# A minibinder against a bacterial DUF695 domain-containing protein

The target is a DUF695 domain-containing protein from bacteria, and the chain shown may be one domain of it. The binder is a minibinder of 77 residues.

Target sequence: MNLKKEQKNNVKKKGVIGRYYQNGQPVIVSFENGLPHTRIRNKYAFLTVISWQYNGATNNGMPNEFENKKMVKFEQAIDSFFEPSENIHWAYNRTGNNLKEFIFYISSQSQFMESFNSILATHERYPIKIKFYEDPNWTELAKLIEDFKN

Starting binder sequence: MSDEEFTANDLRKLRRRLIQFLLPFTKDGKPREFAAIRFTDDETVEILFKDDNGDWTKEEIPIEDLLKLAKEWLKRR

In silico complex, binder last:
């Protein structure tokens, strides 16, 4: 039995995979279709944006196969943040128009960076930038949910 | 998902491709400006399109049918 089957109680908070257009190019978003309790939102008050700029010119603004392979490897590594899910909360991913973004809500910038660097210590360098913003009300995720409501 | 090799990692790899599956799925042969796949329970998924008037149209299919299409799409690679 896979441990993920024991977590079936959380199935109803499944996410959304959506598509819209920006500058004539498709943008794919994947996000949680709900906000956690206010207590959790207040605890994880830092919006964390990992940005990966790529050349999508030959693929309508989307990553080519070579770039996508590296992104999958990176994403697989950072998935380990979510195995102890109470420390870091995934919000959404955005891919398109030559940019991929991984967006999280975290409680501590220094703890996040320490874990992030430890997880990626054996990896090649990825062309990413990380920025932190205060968003204690989780308004960035709430706006995305509202855009795809109904 | 029964006893298949299709894993959570495979689904993550296919998120962009699943939307690409939806790109040509339009009422009038044109891509909709907004499209979505919404996973709301463990039996069905909602496929949503926003029309030119800003109204959502919704279709529901069994999640197993979506996964079969995704597996077939993945095999073509």

The part of the target examined here combines strands, helices and loops. Its strand residues include G15, V16, I17, R19, I28, E32 and W90. Beside them lie helix residues N68, E75, D79 and F82, and F148 near the end of the chain. Loops add K13, K14, N59, M62 and E83. The surface therefore offers nonpolar patches, acidic groups and basic groups close together. The binder has a long first helix, then a loop, a set of strands and a second helix.

Every structure and every effect on binding described here was computed by a prediction model, and none was measured. The starting binder could not be placed on the target with confidence, so its contacts were unknown at the outset. Each mutant below was built on the running best and compared with it.

Mutant 1. Q20R replaced a neutral polar residue on the binder's first helix with a longer, positively charged one. With no reliable placement, the contacts of Q20 could not be stated. Computed binding was essentially unchanged, and the starting design remained the running best. R20 could not be placed reliably either, so the model offered no structural reason.

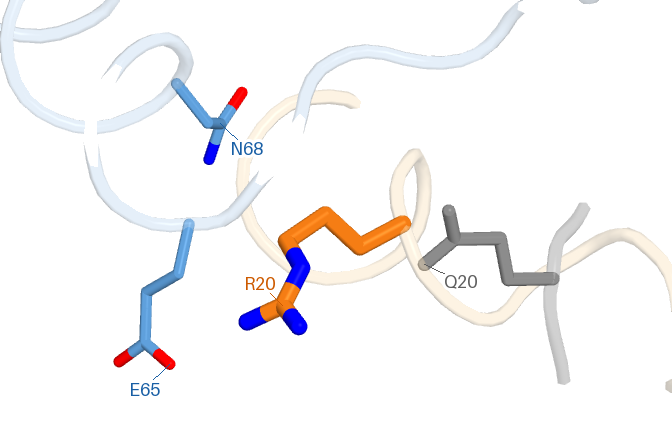
Q20R, with the old side chain in gray, the new one in orange and target residues E65 and N68 in blue; the old binder is laid onto the new pose. Here and below, any dashes link polar atoms that lie close in one sampled model; a bond that most other predictions lack is treated as absent in the text.

Mutant 2. F34Y/L48I added a hydroxyl group to an aromatic ring in the loop before the first strand, and reshaped a nonpolar side chain on the second strand. The old contacts of both were still unknown. Computed binding went down, and the changes were dropped. The new pose was also uncertain, so the loss could not be traced to either residue.

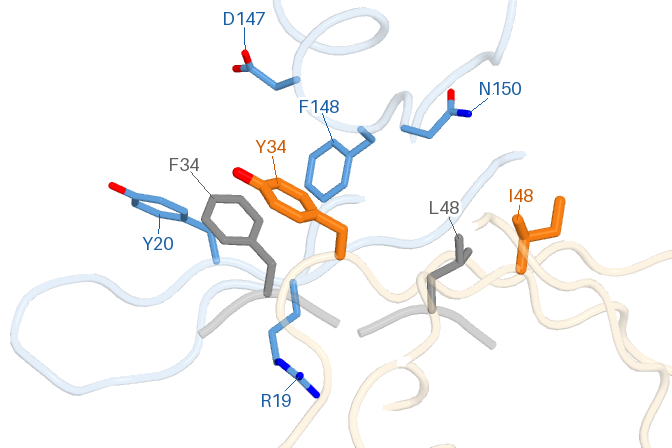
F34Y and L48I, shown with target residues R19, Y20, D147, F148 and N150.

Mutant 3. F6L/A35R trimmed an aromatic residue in the loop near the binder's start and put a long, charged side chain in place of a methyl group on the first strand. Neither old residue had contacts that could be trusted. The pair was predicted to boost binding by a large margin and became the running best. R35 now paired through its backbone with the target's R19, while its side chain hydrogen-bonded to the backbone of R19 and D147 and lay against F148. L6 held no lasting contact. The new contacts point to arginine's length and polarity at 35, though the two changes were not tested apart.

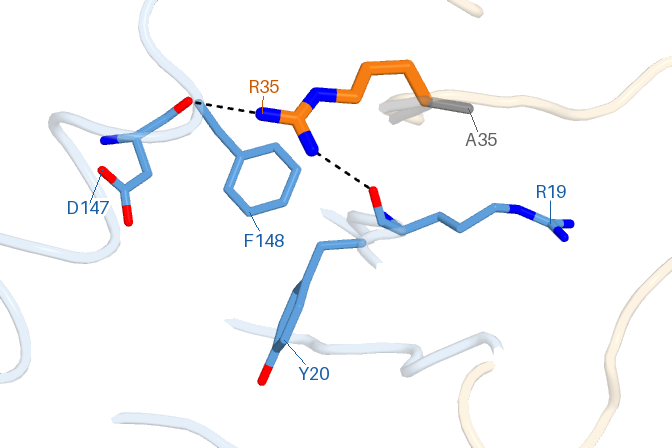
A35R, shown with target residues R19, Y20, D147 and F148.

Mutant 4. F34L exchanged the loop's aromatic ring for a smaller, branched side chain. F34 had rested against the target's I17 and R19, and its backbone had hydrogen-bonded to R19. Computed binding fell, so F34 was kept. L34 made only marginal contact with R19, and the neighboring E33 lost its own packing there. Leucine is smaller than phenylalanine and has no ring, which probably left this patch poorly covered.

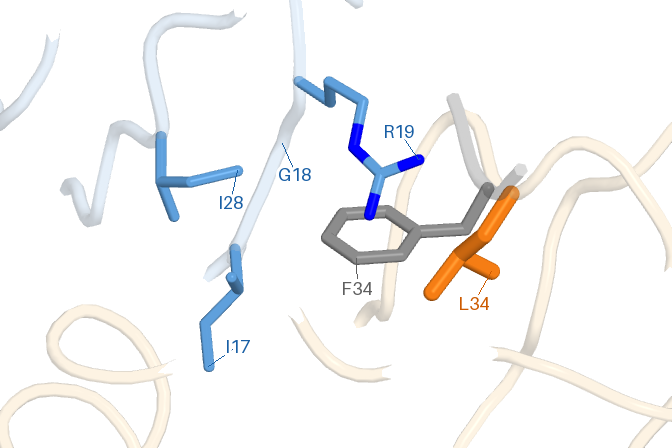
F34L, shown with target residues I17, G18, R19 and I28.

Mutant 5. R16L/R38N/R76D removed three positive charges. On the first helix, R16 had formed a salt bridge with the target's D79 and packed against F82 and N93. On the first strand, the side chain of R38 had hydrogen-bonded to the backbone of F148. R76, on the second helix, had touched nothing steadily. The mutant was predicted to bind less well and was set aside. L16 only grazed E75 and N93, N38 only grazed G15 and V16, and D76 remained without contact. Losing the charge opposite D79 is a likely contributor, but the changes were made together.

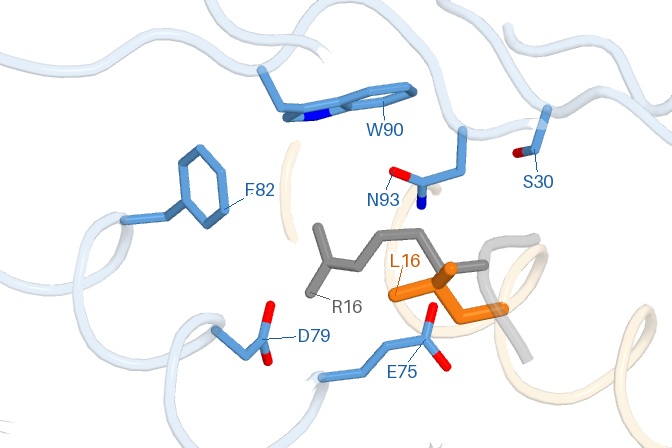
R16L, shown with target residues S30, E75, D79, F82, W90 and N93.

Mutant 6. R12H/L48Q/R76K altered the first helix, the second strand and the second helix. R12 had paired with the target's E32 and packed on W90, L48 had brushed N150, and R76 had been free of the target. Computed binding held level, and the running best stayed in place. H12 still lay against W90 but lost the salt bridge, Q48 brushed N150 as before, and K76 touched nothing. Elsewhere, F21 gained packing on N68 while R35 lost its bond to the backbone of R19. The aromatic contact kept by H12 may have offset the lost pairing.

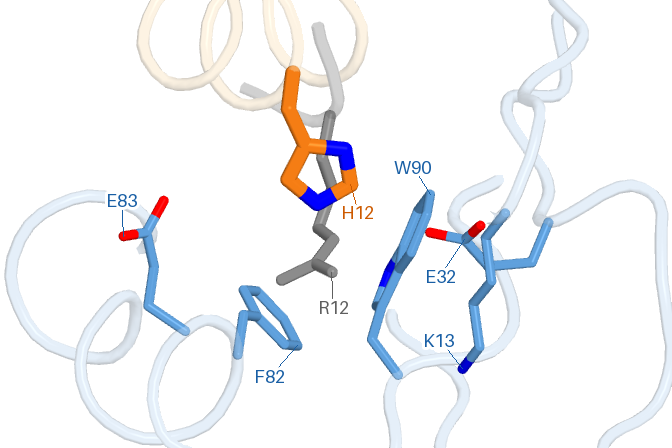
R12H, shown with target residues K13, E32, F82, E83 and W90.

Mutant 7. R12K kept the positive charge at this helix position but changed the shape of the group carrying it. R12 had the same partners as before, a salt bridge to the target's E32 and packing on W90. The computed effect was again negligible, and R12 was retained. K12 formed no lasting contact at all, so the contacts do not explain why the change cost so little.

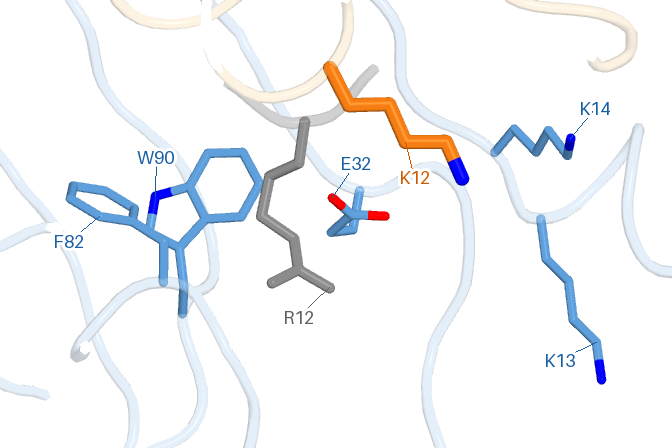
R12K, shown with target residues K13, K14, E32, F82 and W90.

Mutant 8. R16K/R77K made two charge-preserving swaps, one on the first helix and one at the chain's end. R16 had bridged to the target's D79 and packed on F82 and N93; R77 had no steady partner. Binding was predicted to weaken, and both arginines stayed. K16 bridged to both E75 and D79 and packed on E75, while K77 remained without contact. Charge was evidently not enough to preserve the prediction, but the contacts do not settle what was missing.

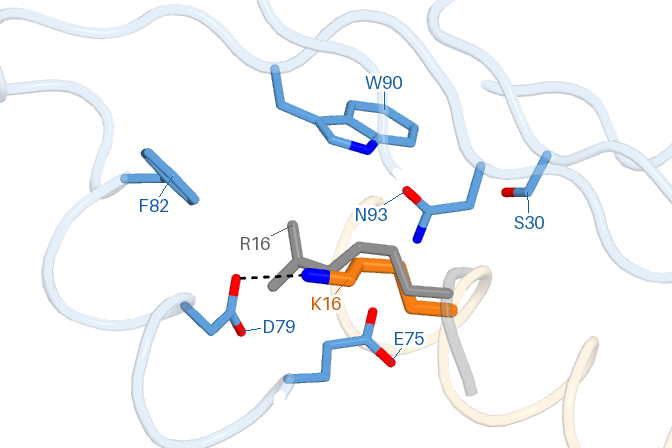
R16K, shown with target residues S30, E75, D79, F82, W90 and N93.

Mutant 9. K27A cut a long, charged side chain near the end of the first helix back to a methyl group. K27 had made no steady contact with the target. Computed binding went up, and the mutant became the running best. A27 packed on the target's N59 and M62, although E33 lost its packing on R19. A small, nonpolar residue probably suits the surface beside M62 better than a charged one.

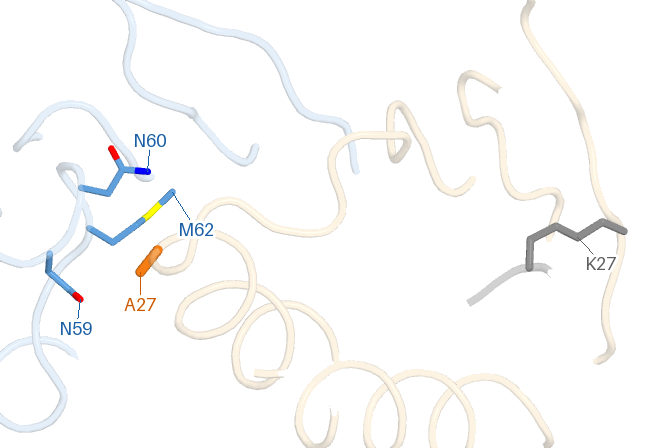
K27A, shown with target residues N59, N60 and M62, with the old binder laid onto the new pose.

Mutant 10. I19L/K58Y moved a branch point on a nonpolar helix residue and placed an aromatic ring on the third strand. I19 had packed on the target's I17 and I28, while K58 had lacked a steady contact. The mutant was predicted to diminish binding severely, and it was not carried forward. Yet L19 packed on the same two isoleucines, Y58 touched nothing, and R15 even gained packing on W90. The contacts leave this large loss unexplained.

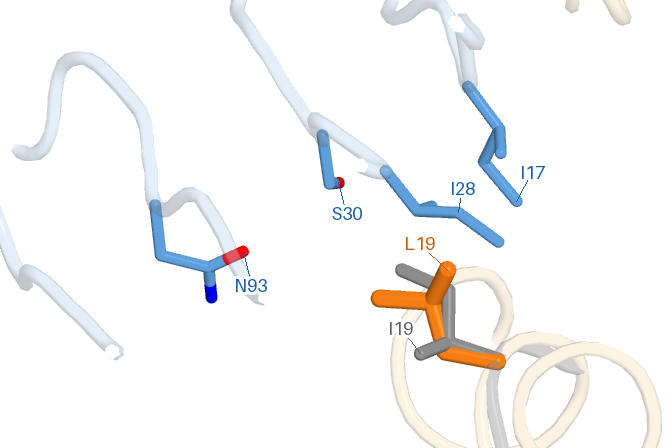
I19L, shown with target residues I17, I28, S30 and N93.

Mutant 11. R16D reversed the charge in the middle of the first helix. In the running best, R16 formed salt bridges with the target's E75 and D79 and packed on E75. Computed binding dropped steeply, and R16 was kept. D16 sat close to the like-charged E75, found a new partner in K100, and the whole pose shifted. R15 gained packing on S30, and I19 on M62 and T95, but N9 lost its contacts with F82 and L11 its packing on K14. Repulsion between negative charges is the likely cause.

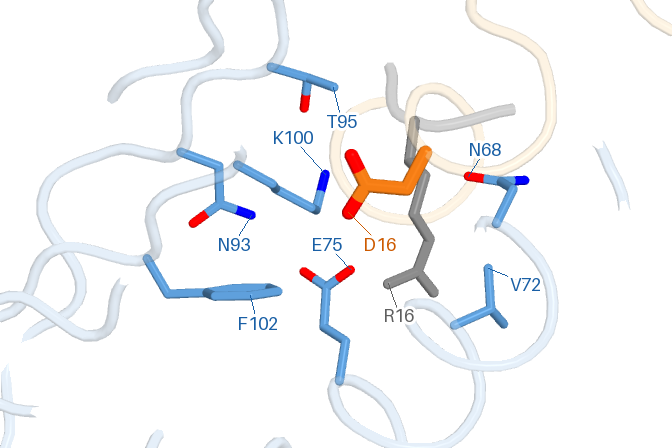
R16D, shown with target residues N68, V72, E75, N93, T95, K100 and F102, with the old binder laid onto the new pose.

Mutant 12. R32P/R38K/D41N changed the loop before the first strand, the strand itself and the loop after it. The backbone of R32 had hydrogen-bonded to the target's R19. R38 had packed on V16, its side chain bonding to the backbone of F148, and D41 had grazed V11 and K14. Computed binding rose, and this mutant became the running best. K38 reproduced the contacts of R38, whereas P32 and N41 made none that lasted. Elsewhere, K13 gained a salt bridge with E83, the backbone of T26 a hydrogen bond to N60, and E33 packing on R19; N9 lost packing on F82, and L23 on M62. The gain cannot be assigned to any one change.

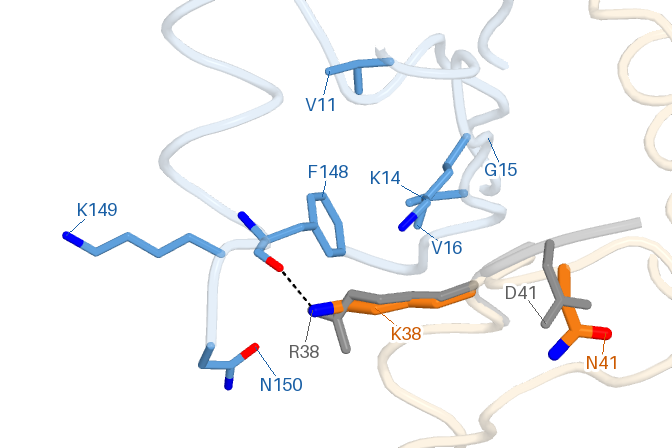
R38K and D41N, shown with target residues V11, K14, G15, V16, F148, K149 and N150.

Mutant 13. Q20R/L23E introduced two charges along the first helix. Q20 had hydrogen-bonded to the target's N68, and L23 had packed on I28 and T95. The pair was predicted to weaken binding, and the running best stood. R20 barely met V72, while E23 paired with K100. N9 lost its bond to the backbone of F82, the backbone of T26 its bond to N60, and F34 its packing on I28. A charged group in place of leucine beside I28 may explain part of the loss.

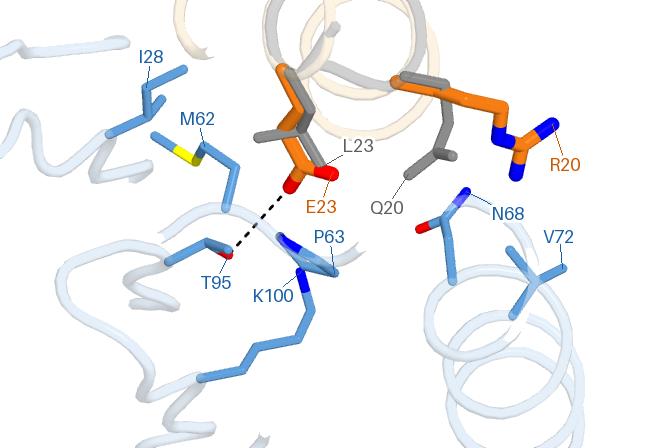
L23E and Q20R, shown with target residues I28, M62, P63, N68, V72, T95 and K100.

Mutant 14. L11N/R12K changed neighboring residues on the first helix. L11 had only skimmed the target's K13, whereas R12 had bridged to D79 and packed on F82 and W90. No real change in computed binding followed, and the earlier design was kept. The side chain of N11 bonded to the backbone of G15 and packed on K14, and K12 kept D79 and W90. Against this, N9 lost its bond to the backbone of F82, T26 its packing on I28, and E33 its packing on R19. Gains and losses may simply have balanced.

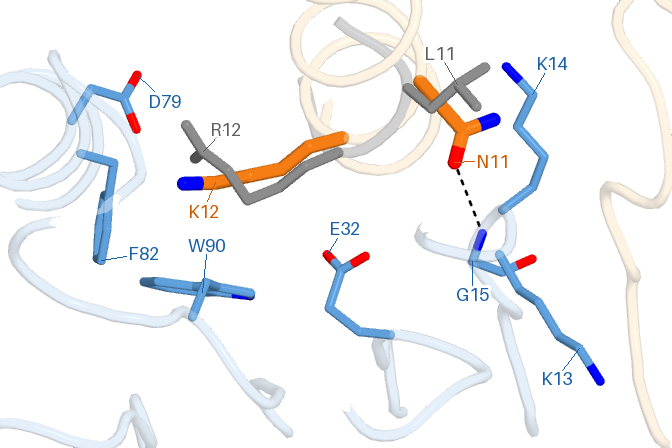
R12K and L11N, shown with target residues K13, K14, G15, E32, D79, F82 and W90.

Mutant 15. A27R/R35M put a large charge near the end of the helix and removed one from the first strand. A27 had packed on the target's N59 and M62. R35 had paired with R19 through its backbone, reached the backbone of R19 and D147 with its side chain, and packed on F148. Computed binding collapsed, and neither change was kept. R27 found no steady contact, M35 retained only the backbone pairing, and the pose shifted. L22 and L23 picked up contacts with R19, P26 and M62, while N9, R12 and K13 lost theirs with F82, W90 and E83. Methionine has no charged group to replace arginine's polar contacts, a probable part of the loss.

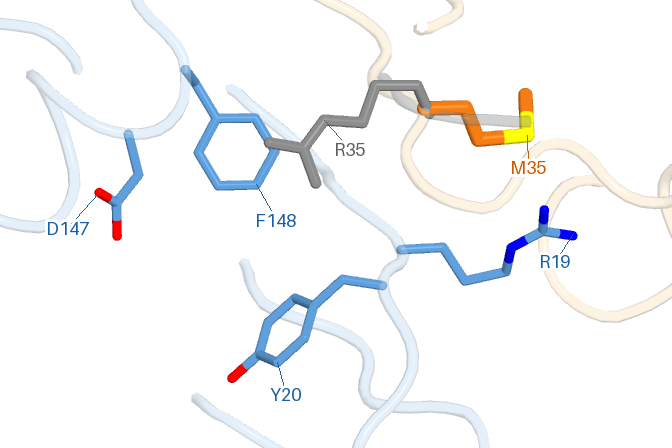
R35M, shown with target residues R19, Y20, D147 and F148.

Mutant 16. L11I was a subtle change of shape on the first helix, where L11 had lightly touched the target's K13. Computed binding stayed about where it was, and L11 remained. I11 lightly touched G15 instead, while N9 lost its bond to the backbone of F82 and E33 its packing on R19. With so little contact before or after, position 11 probably had limited influence.

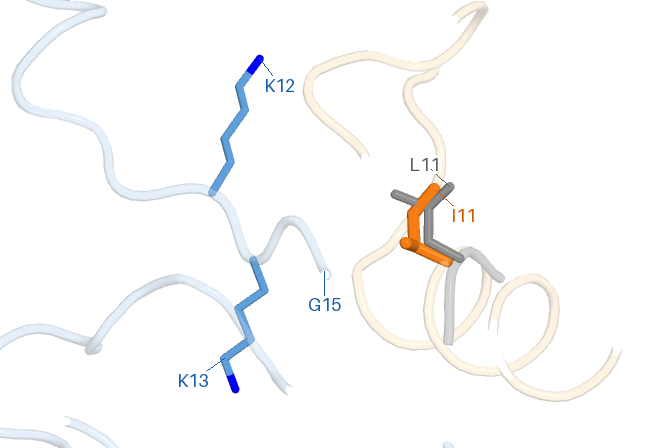
L11I, shown with target residues K12, K13 and G15.

Mutant 17. L11N/R15I/L23E altered three positions on the first helix. L11 had grazed the target's K13. R15 had packed on G15, V16 and I17, hydrogen-bonded to S30 and bridged to E32, and L23 had packed on I28 and T95. The combination was predicted to diminish binding and was rejected. N11 had no steady contact, I15 kept only I17, and E23 bridged to R19 while packing on P26, I28 and M62. The pose shifted, and R12 took over the bridge to E32 but gave up D79; K13 also lost E83. Isoleucine could not replace the polar contacts of R15, a plausible factor among several.

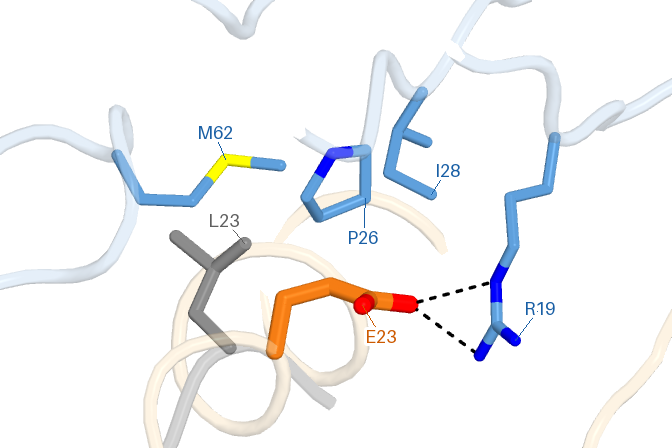
L23E, shown with target residues R19, P26, I28 and M62, with the old binder laid onto the new pose.

Mutant 18. L23E/F39I combined a new acid on the first helix with the loss of an aromatic ring on the first strand. L23 had packed on the target's I28 and T95; F39 had paired with G15 through its backbone and packed on it. Computed binding fell sharply, and the running best was unchanged. E23 bridged to K100 and packed on M62, while I39 kept the backbone pairing and packed on K14. N9 exchanged its bond to the backbone of F82 for one to E83, Q20 lost N68, and E33 lost R19. Replacing nonpolar L23 with an acid again looks unfavorable, but F39I may have contributed.

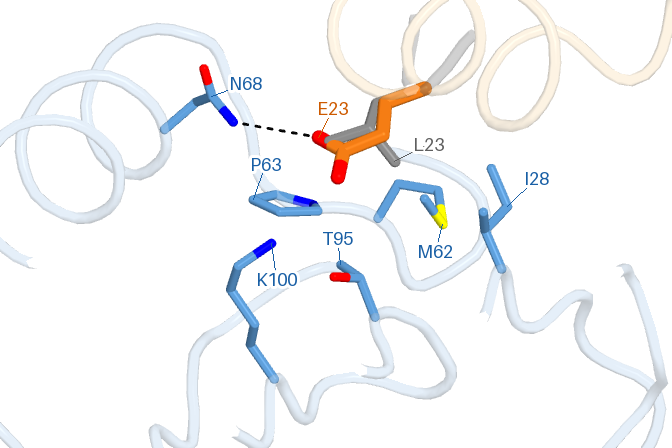
L23E, shown with target residues I28, M62, P63, N68, T95 and K100.

The overall best was mutant 12, which carried F6L, K27A, R32P, A35R, R38K and D41N relative to the start. Its computed binding was far better than that of the starting design, and its pose was predicted with confidence.

Final binder sequence: MSDEELTANDLRKLRRRLIQFLLPFTADGKPPEFRAIKFTNDETVEILFKDDNGDWTKEEIPIEDLLKLAKEWLKRR

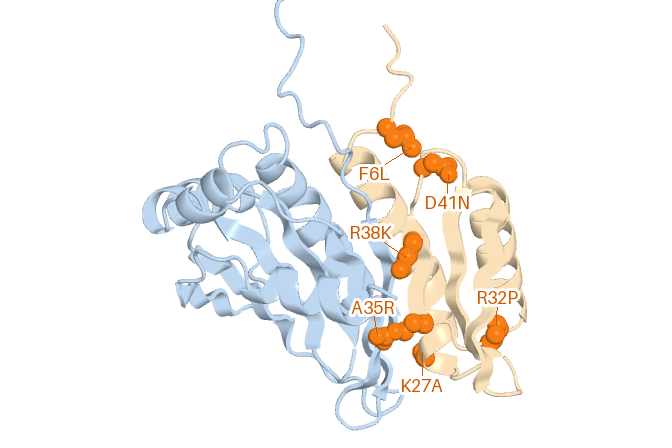
The whole final complex, with the target in pale blue, the binder in pale orange and the side chains that differ from the start as orange spheres.

What this target wants, as far as the predictions go, is a first helix that is basic on one part of its surface and nonpolar on another, followed by a strand that pairs with the target's own.

On the helix, the predictions favor arginine at 16, facing the target's E75 and D79. Aspartate alone was much worse there, and leucine and lysine also fell short, though in company with other changes. R15, which reaches E32 and S30, appears worth keeping, but its replacement was tested only within a triple change. Position 12 is more forgiving: lysine was tolerated, and so was histidine in a combined mutant. Position 11 also seems permissive.

Farther along, the helix meets I17, I28 and M62, where nonpolar side chains are favored. Leucine suits 23; glutamate accompanied a loss every time, despite new salt bridges, though never as the only change. Alanine at 27 is well supported by its own test. Isoleucine at 19 is the safer choice, for reasons the contacts do not reveal.

In the loop and first strand, phenylalanine at 34 is favored over leucine and probably over tyrosine, covering I17 and R19. Arginine at 35 seems valuable for its reach to the backbone of R19 and D147, although it was always tested with another change. A basic residue suits 38, beside V16 and F148, and F39 is best left alone. The separate merits of P32 and N41 remain unknown.

The predictions advise most clearly against an acid facing E75, and caution against charge on the nonpolar stretch near I28 and M62. They also show that a new salt bridge need not repay the contacts lost in making it.